Scientist: The target is UPF0235 protein KDD68_10000 from a Bdellovibrionales bacterium, possibly just one domain of it: MSLKKSYLNFVKGELRLSLYVQPNASKTSFAGEFDGALKLKVHAPPVEGKANEEIIRFLAKYLGIPKSRITIDKGSASRKKLVVIGGDGLEGIAGKLQLY

The starting design is a nanobody, numbered sequentially along its chain: QVQLVESGGGLVQAGGSLRLSCAASGFTFSIVEVHWYRQAPGKEREWVAAINTSTGSTHYADSVKGRFTISRDNAKNTVYLQMNSLKPEDTAVYYCNVFVELRGGDSGNYWGQGTQVTVSS

The predicted pose of the binder on its target:
Amino acid sequence: MSLKKSYLNFVKGELRLSLYVQPNASKTSFAGEFDGALKLKVHAPPVEGKANEEIIRFLAKYLGIPKSRITIDKGSASRKKLVVIGGDGLEGIAGKLQLY
Amino acid sequence: QVQLVESGGGLVQAGGSLRLSCAASGFTFSIVEVHWYRQAPGKEREWVAAINTSTGSTHYADSVKGRFTISRDNAKNTVYLQMNSLKPEDTAVYYCNVFVELRGGDSGNYWGQGTQVTVSS
């Protein structure tokens, strides 16, 4: 599948999603693109464990996949997160993340 | 209650055409992305196409680009998938899908029951 968004990449059989995160939002929602990343407003305080937990919960629900398939790369900055999605069906997942 | 109902499937010879419909109810249709997926026996569900019902923007999997066209009729709360130049490898159950945020902050990923498309050689 051809990816048409700079915030998505297939690397070594995994789907990588670049997020720009705004914590302390009233609800978790996608908010367009920022600086080559997909912007996500996050309903969580700006404490890394809390924000990451909410990001994974929201993405799992949005994509319809188990949370265990979603990880956030530990080298990620507090506002710029690299999300790694593994397992099967990655073309379908990528399709659902190409937001226009 | 959110409902998606697919229809228009059937048996068709290779090279033929079918038009699928996805009729939606129970949410605001004009502000979502509607996706088509398909699943062949023993295979993972595969993404096919999507349309933004507000803007009309469309996207397709490489395997169907140029052969399939997704469209919407917001007055009928319906999305269509026009499938041309069908091949035996297009044989699958076709599903439509939305992610909807409902009143009270409840949200979810919703699927229809599917419609069978069978393409014979």

How does it sit?

Colleague: Every structure and binding outcome here is a computer prediction, not a measurement. The binder's framework residues Y37 and W47, with H35 in CDR1, lie against the target helix running from E91 to L99. CDR3 covers another helix, where binder F99 rests on target F58, K61 and Y62, and binder S107 and N109 add hydrogen bonds. Binder N97 hydrogen-bonds to target K96, and binder E101 forms a salt bridge with target K27.

Scientist: Taking that as the template, tell me whether S57F in CDR2 with G105Y in CDR3 leaves predicted binding better or worse.

Colleague: Worse. Binder S57 only grazes target Y100, and G105 has no lasting contact. With both made aromatic, the mutant has no reliable placement, so contacts can't say why.

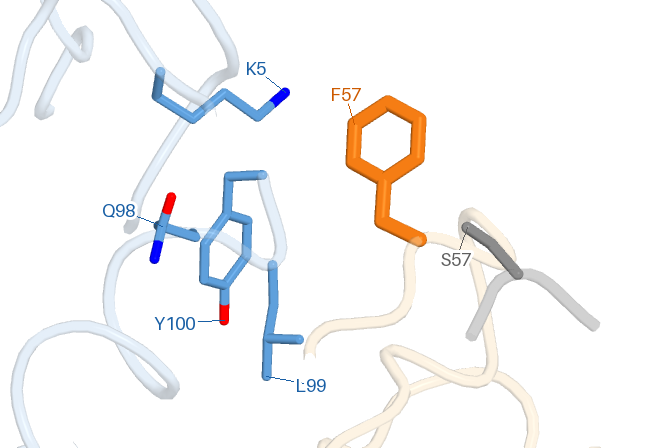
S57F near target K5, Q98, L99 and Y100, with the old side chain gray, the new one orange and target residues blue. In every panel, a dashed line is a polar contact in that particular model; the text counts only contacts that most of the models share.

Scientist: Is predicted binding worse or better with G105Y alone?

Colleague: Far worse, again with an uncertain pose. Glycine allows backbone shapes that tyrosine resists, so CDR3 may be disturbed in this template, though no lost contact accounts for it.

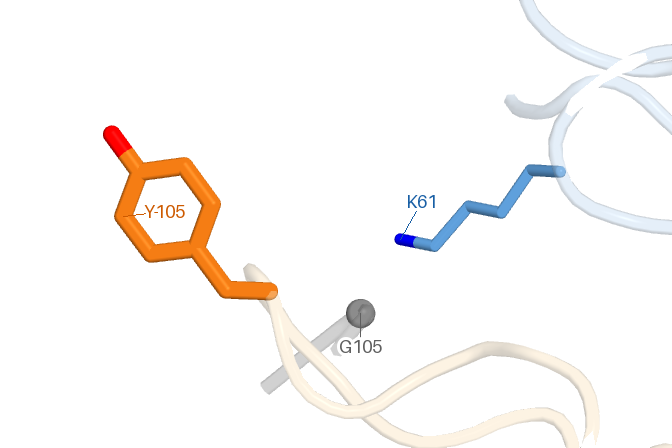
G105Y near target K61, laid onto the template's pose.

Scientist: Does E101D with N109T, both in CDR3, improve modelled binding, or is it a liability?

Colleague: It's a serious liability. In the template, binder E101 pairs with target K27 and binder N109 hydrogen-bonds to the backbone of target Y62. Aspartate and threonine may fall short of those partners, but the mutant doesn't dock convincingly, and either substitution could be responsible.

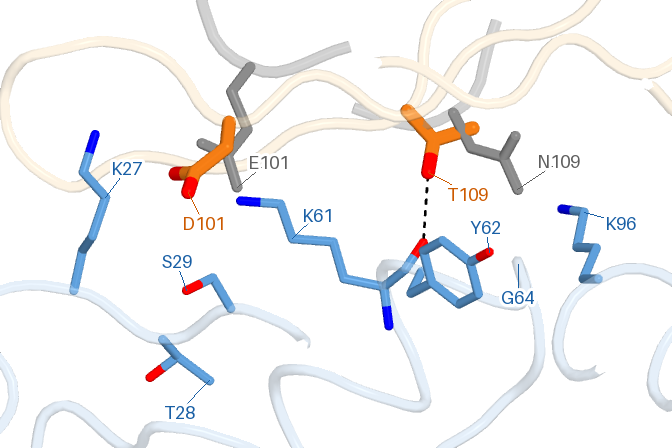
E101D and N109T near target K27, K61, Y62 and K96.

Scientist: Tell me whether G108T with N109D in CDR3 should bind better or worse than the template.

Colleague: Much worse, with no dependable pose. Binder G108 just brushes target K61, and threonine adds bulk there. Aspartate at 109 keeps asparagine's shape but can't donate a hydrogen bond to a backbone carbonyl, which may matter beside target Y62.

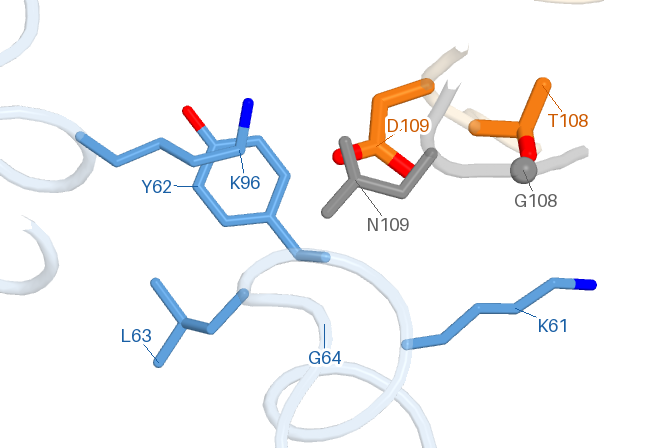
G108T and N109D near target K61, Y62 and K96, laid onto the template's pose.

Scientist: Is computed binding worse or better with E33G in CDR1 plus G105Y?

Colleague: Better, and this mutant becomes the template. Binder E33 skims target Q98, L99 and Y100; the glycine skims only L99, and binder Y105 has no lasting contact. The pose shifts. Binder H35 now rests against target L99, binder N52 hydrogen-bonds to that residue's backbone, and binder W47 trades target M1 for E91. Binder Y37 loses its hydrogen bond and packing with target G92.

Since G105Y alone fares badly, E33G makes the difference. I infer that removing a charged side chain lets the binder settle around the hydrophobic leucine.

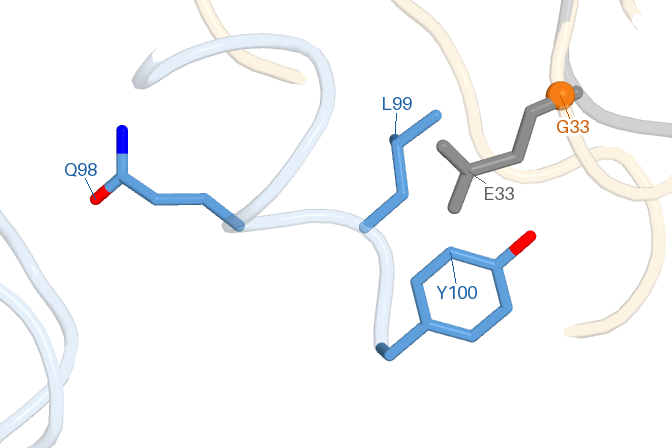
E33G near target Q98, L99 and Y100.

Scientist: Does G33R, with N97D in CDR3, improve predicted binding, or is it a liability?

Colleague: It's a major liability, and the pose becomes uncertain. Arginine puts bulk and charge back beside target L99, while aspartate alters the binder's hydrogen-bond partner for target K96. An acid might seem to suit that lysine, but its own effect can't be separated here.

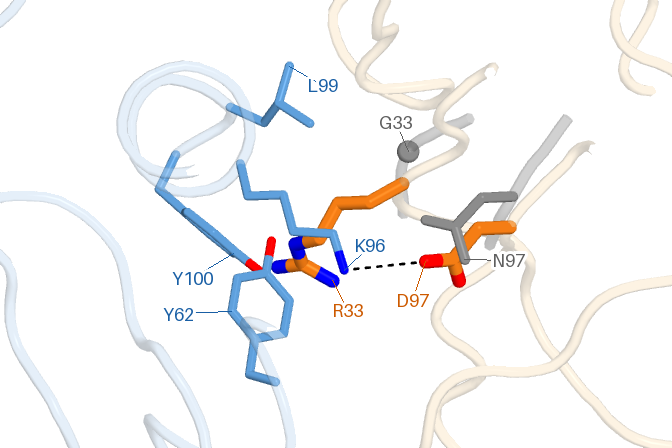
G33R and N97D near target Y62, K96, L99 and Y100.

Scientist: Tell me whether T53I in CDR2 leaves modelled binding better or worse.

Colleague: Better, so it joins the template. Neither threonine nor isoleucine keeps any contact with the target, so the interface doesn't explain the gain. An effect on the loop's shape is only a guess.

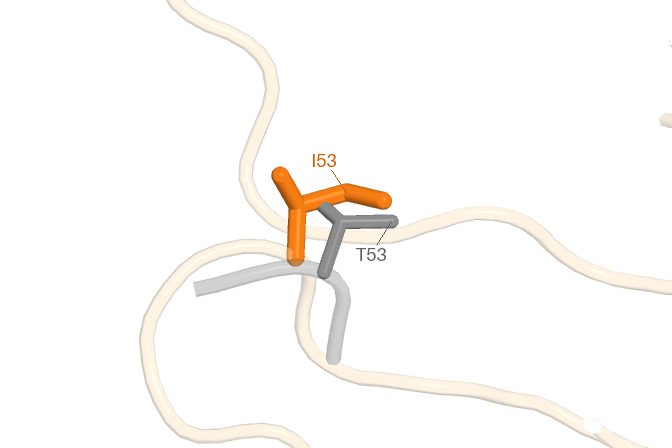
T53I, with no target residue close enough to draw.

Scientist: Is expected binding worse or better with G33F?

Colleague: Far worse. Binder G33 lightly touches target L99, and with phenylalanine there the binder finds no trustworthy placement. A hydrophobic ring might seem a good match for leucine, but alongside the glutamate and arginine results, this suggests that the position needs empty space.

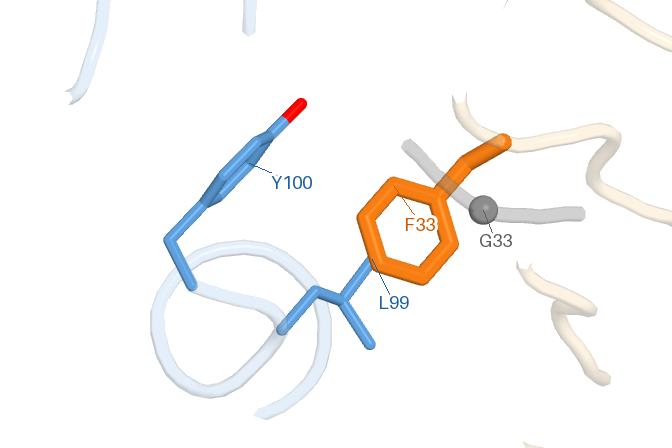
G33F near target L99 and Y100.

Scientist: Does H35Q in CDR1 with N52M in CDR2 improve computed binding, or is it a liability?

Colleague: It's a large liability. Binder Q35 still lies against target K96 and L99, as the histidine does. Binder M52 touches target L99 but can't make asparagine's hydrogen bond to its backbone. That loss is a plausible cause, although glutamine may also fit less well than the flat histidine ring.

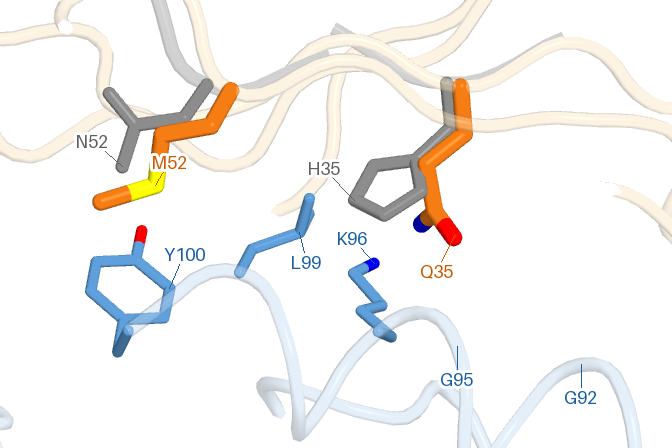
H35Q and N52M near target G95, K96, L99 and Y100.

Scientist: Tell me whether V32S in CDR1 with N109S is predicted to bind better or worse.

Colleague: Much worse. In this template, binder V32 leans on target Y100, and binder N109 hydrogen-bonds to target K96 and the backbone of target K61 and Y62. Neither serine holds a contact. Both are probably too small, so the mutant gives up a hydrophobic contact and a polar link between the target's helices together.

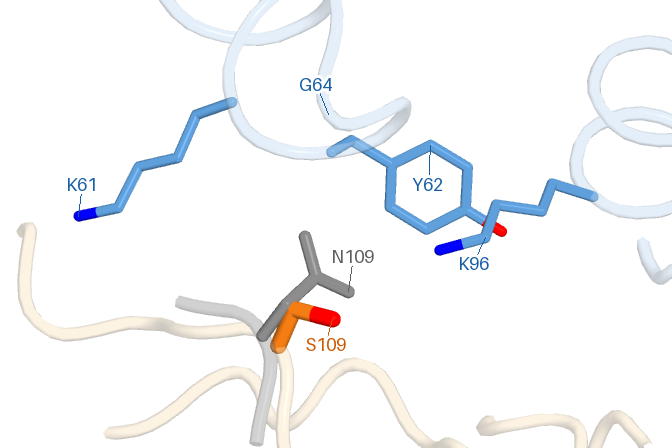
N109S near target K61, Y62, G64 and K96.

Scientist: Is modelled binding worse or better with G33I plus F99Q in CDR3?

Colleague: Far worse, with no credible pose. Isoleucine fills the space beside target L99, and glutamine removes the binder's ring from target F58, K61 and Y62. A polar amide seems a poor match for that largely aromatic patch, but either change could do the damage.

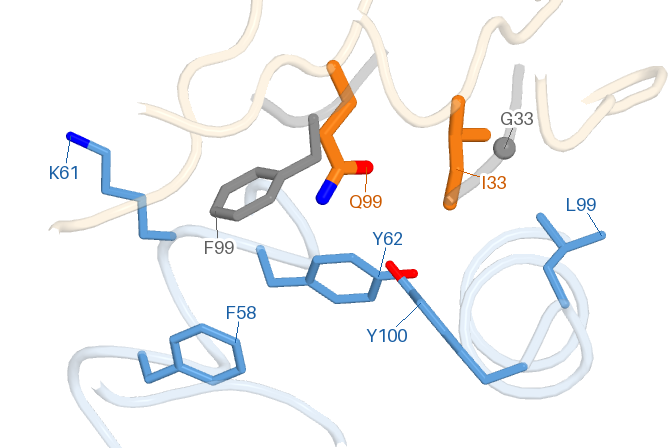
G33I and F99Q near target F58, K61, Y62 and L99.

Scientist: Does A50I in CDR2 with F99L improve expected binding, or is it a liability?

Colleague: It's a severe liability, and the placement is unreliable. Binder A50 only just reaches target L99, so isoleucine may crowd it. At binder position 99, leucine stays hydrophobic but lacks a flat face for target F58 and Y62. Their effects can't be told apart.

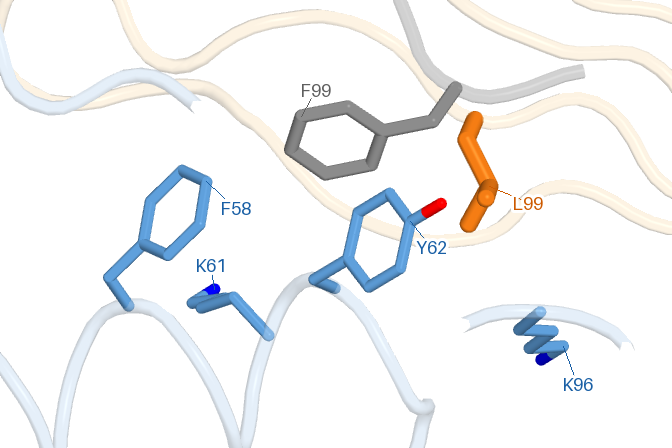
F99L near target F58, K61, Y62 and K96.

Scientist: Tell me whether N52H with I53S leaves computed binding better or worse than the template.

Colleague: Worse. Binder H52 sits against target L99 without asparagine's backbone hydrogen bond, and S53, like the isoleucine, stays clear of the target. Binder V32 also loses target Y100, and binder H35 loses target L99. As with methionine, the missing hydrogen bond may matter, but this mutant also gives up the helpful I53.

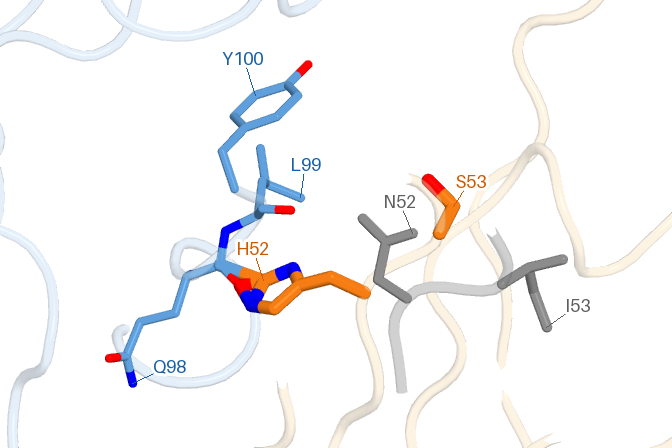
N52H and I53S near target Q98, L99 and Y100.

Scientist: Is predicted binding worse or better with S57F and F99Y?

Colleague: Better, and both enter the template. Binder S57 has no lasting contact at this stage, whereas F57 lies against target K4 and K5, plausibly along their hydrocarbon stems. Binder Y99 keeps a ring on target F58 and Y62, though it no longer packs against K61. Binder Y37 also picks up target K96. New packing with the ring preserved could explain the gain, but neither substitution earns the credit alone.

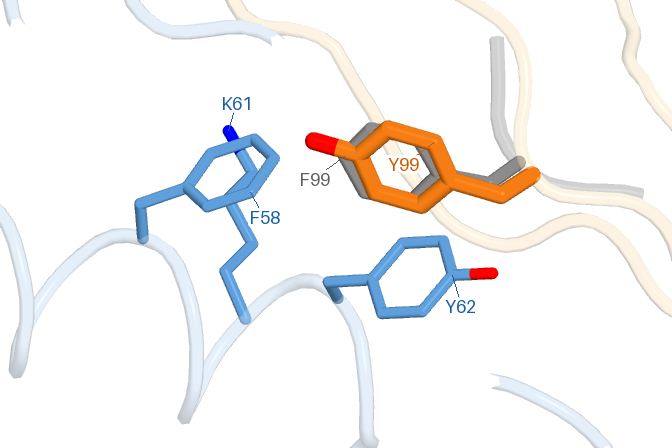
F99Y near target F58, K61 and Y62.

Scientist: Does F57L with Y99K improve modelled binding, or is it a liability?

Colleague: It's a heavy liability, leaving no convincing pose. Leucine offers target K4 and K5 less surface than phenylalanine. Lysine replaces the ring on target F58 and Y62 with a positive charge near target K61 and K96, where repulsion is plausible.

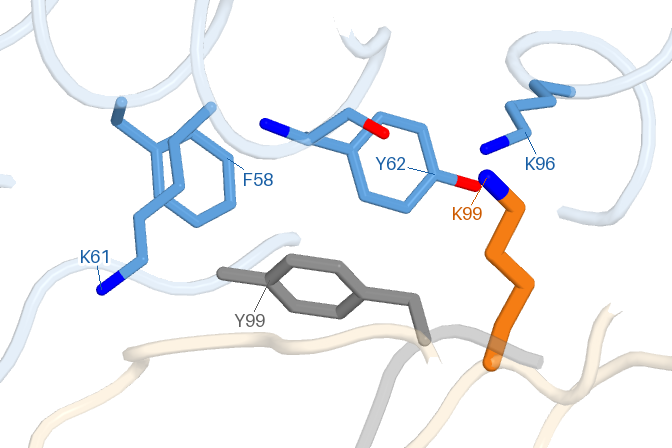
Y99K near target F58, K61, Y62 and K96, laid onto the template's pose.

Scientist: Tell me whether V32Y should leave binding better or worse.

Colleague: Neither; predicted binding looks about equal, so the template keeps valine. Binder V32 touches target Y100, while the tyrosine reaches target F30 and Y62 instead. Binder A50 and F57 gain packing with target L99 as binder H35 loses it. The gains and losses seem to cancel.

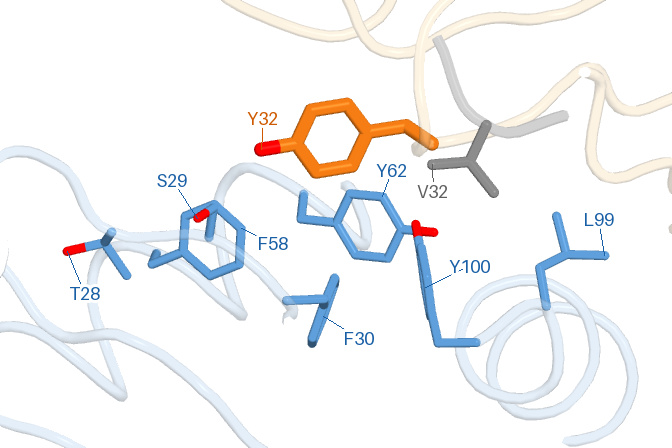
V32Y near target F30, Y62, L99 and Y100.

Scientist: Is computed binding worse or better with N52V and Y99M?

Colleague: Far worse, and the pose is unresolved. Valine's side chain can't hydrogen-bond to the backbone of target L99, and methionine offers target F58 and Y62 a flexible chain in place of a ring. Either loss would fit the earlier mutants at these positions.

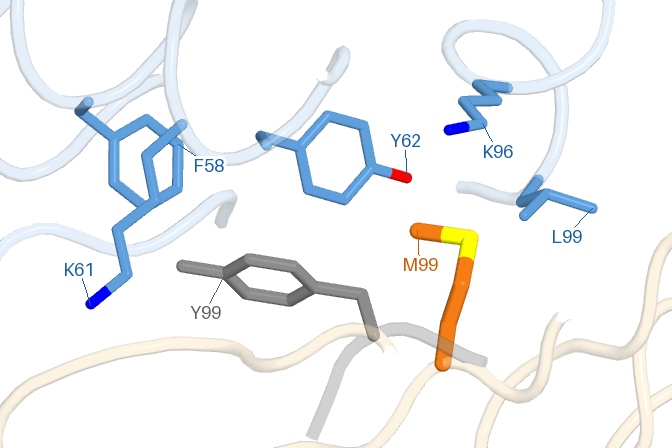
Y99M near target F58, K61, Y62, K96 and L99.

Scientist: Does G108S with N109D improve predicted binding, or is it a liability?

Colleague: It's a big liability, with no secure placement. Serine adds a side chain where binder G108 grazes target K61. Aspartate might attract target K96, but it can't replace asparagine as a donor to the backbone of target K61 and Y62. Both N109D mutants also lose G108, so the blame stays unassigned.

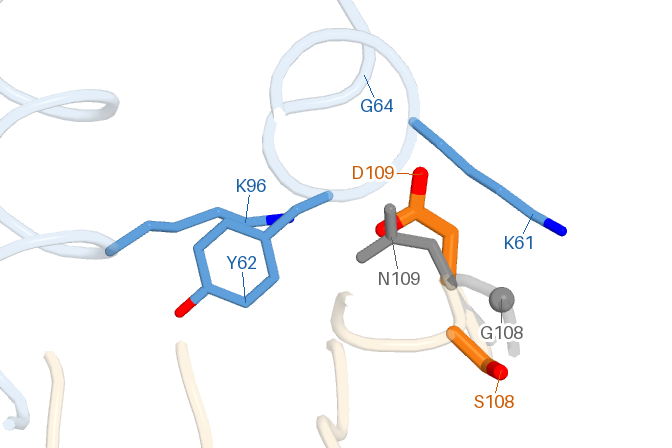
G108S and N109D near target K61, Y62 and K96, laid onto the template's pose.

Scientist: Which design comes out best overall?

Colleague: The template carrying E33G, T53I, S57F, F99Y and G105Y. It is predicted to bind far better than the start, with a confidently modelled interface.

Its sequence is: QVQLVESGGGLVQAGGSLRLSCAASGFTFSIVGVHWYRQAPGKEREWVAAINISTGFTHYADSVKGRFTISRDNAKNTVYLQMNSLKPEDTAVYYCNVYVELRGYDSGNYWGQGTQVTVSS

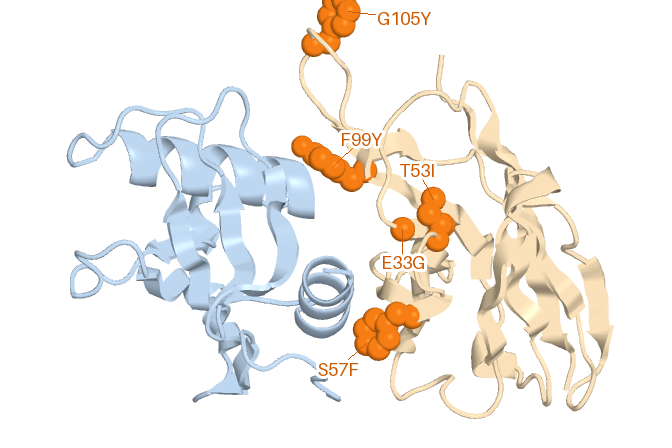
The final complex, with the target pale blue, the binder pale orange and side chains that differ from the start as orange spheres.

Scientist: So what does this target want from a binder?

Colleague: The predictions favor covering both helices. Against target F58 and Y62, they favor an aromatic ring at binder position 99, either phenylalanine or tyrosine. Beside it, binder N109 supplies an amide that links the backbone of target K61 and Y62 with K96, and binder N97 also hydrogen-bonds to that lysine. Binder E101 and D106 offer acids to target K27 and K61 respectively.

Along the other helix, binder H35, Y37 and W47 provide flat packing surfaces. Around target L99, the predictions favor room, with glycine at binder position 33, and a backbone hydrogen bond from binder N52. Binder position 32 takes valine or tyrosine about equally. Binder F57 adds packing on target K4 and K5, and I53 is favored for reasons the contacts don't reveal.

The predictions argue against bulk at binder position 33, losing the ring at 99, and replacing the asparagines at 52 or 109. The case for 33 is the firmest, because the others rest on paired substitutions. Context matters too: G105Y is predicted to be harmful alone, yet is tolerated alongside E33G.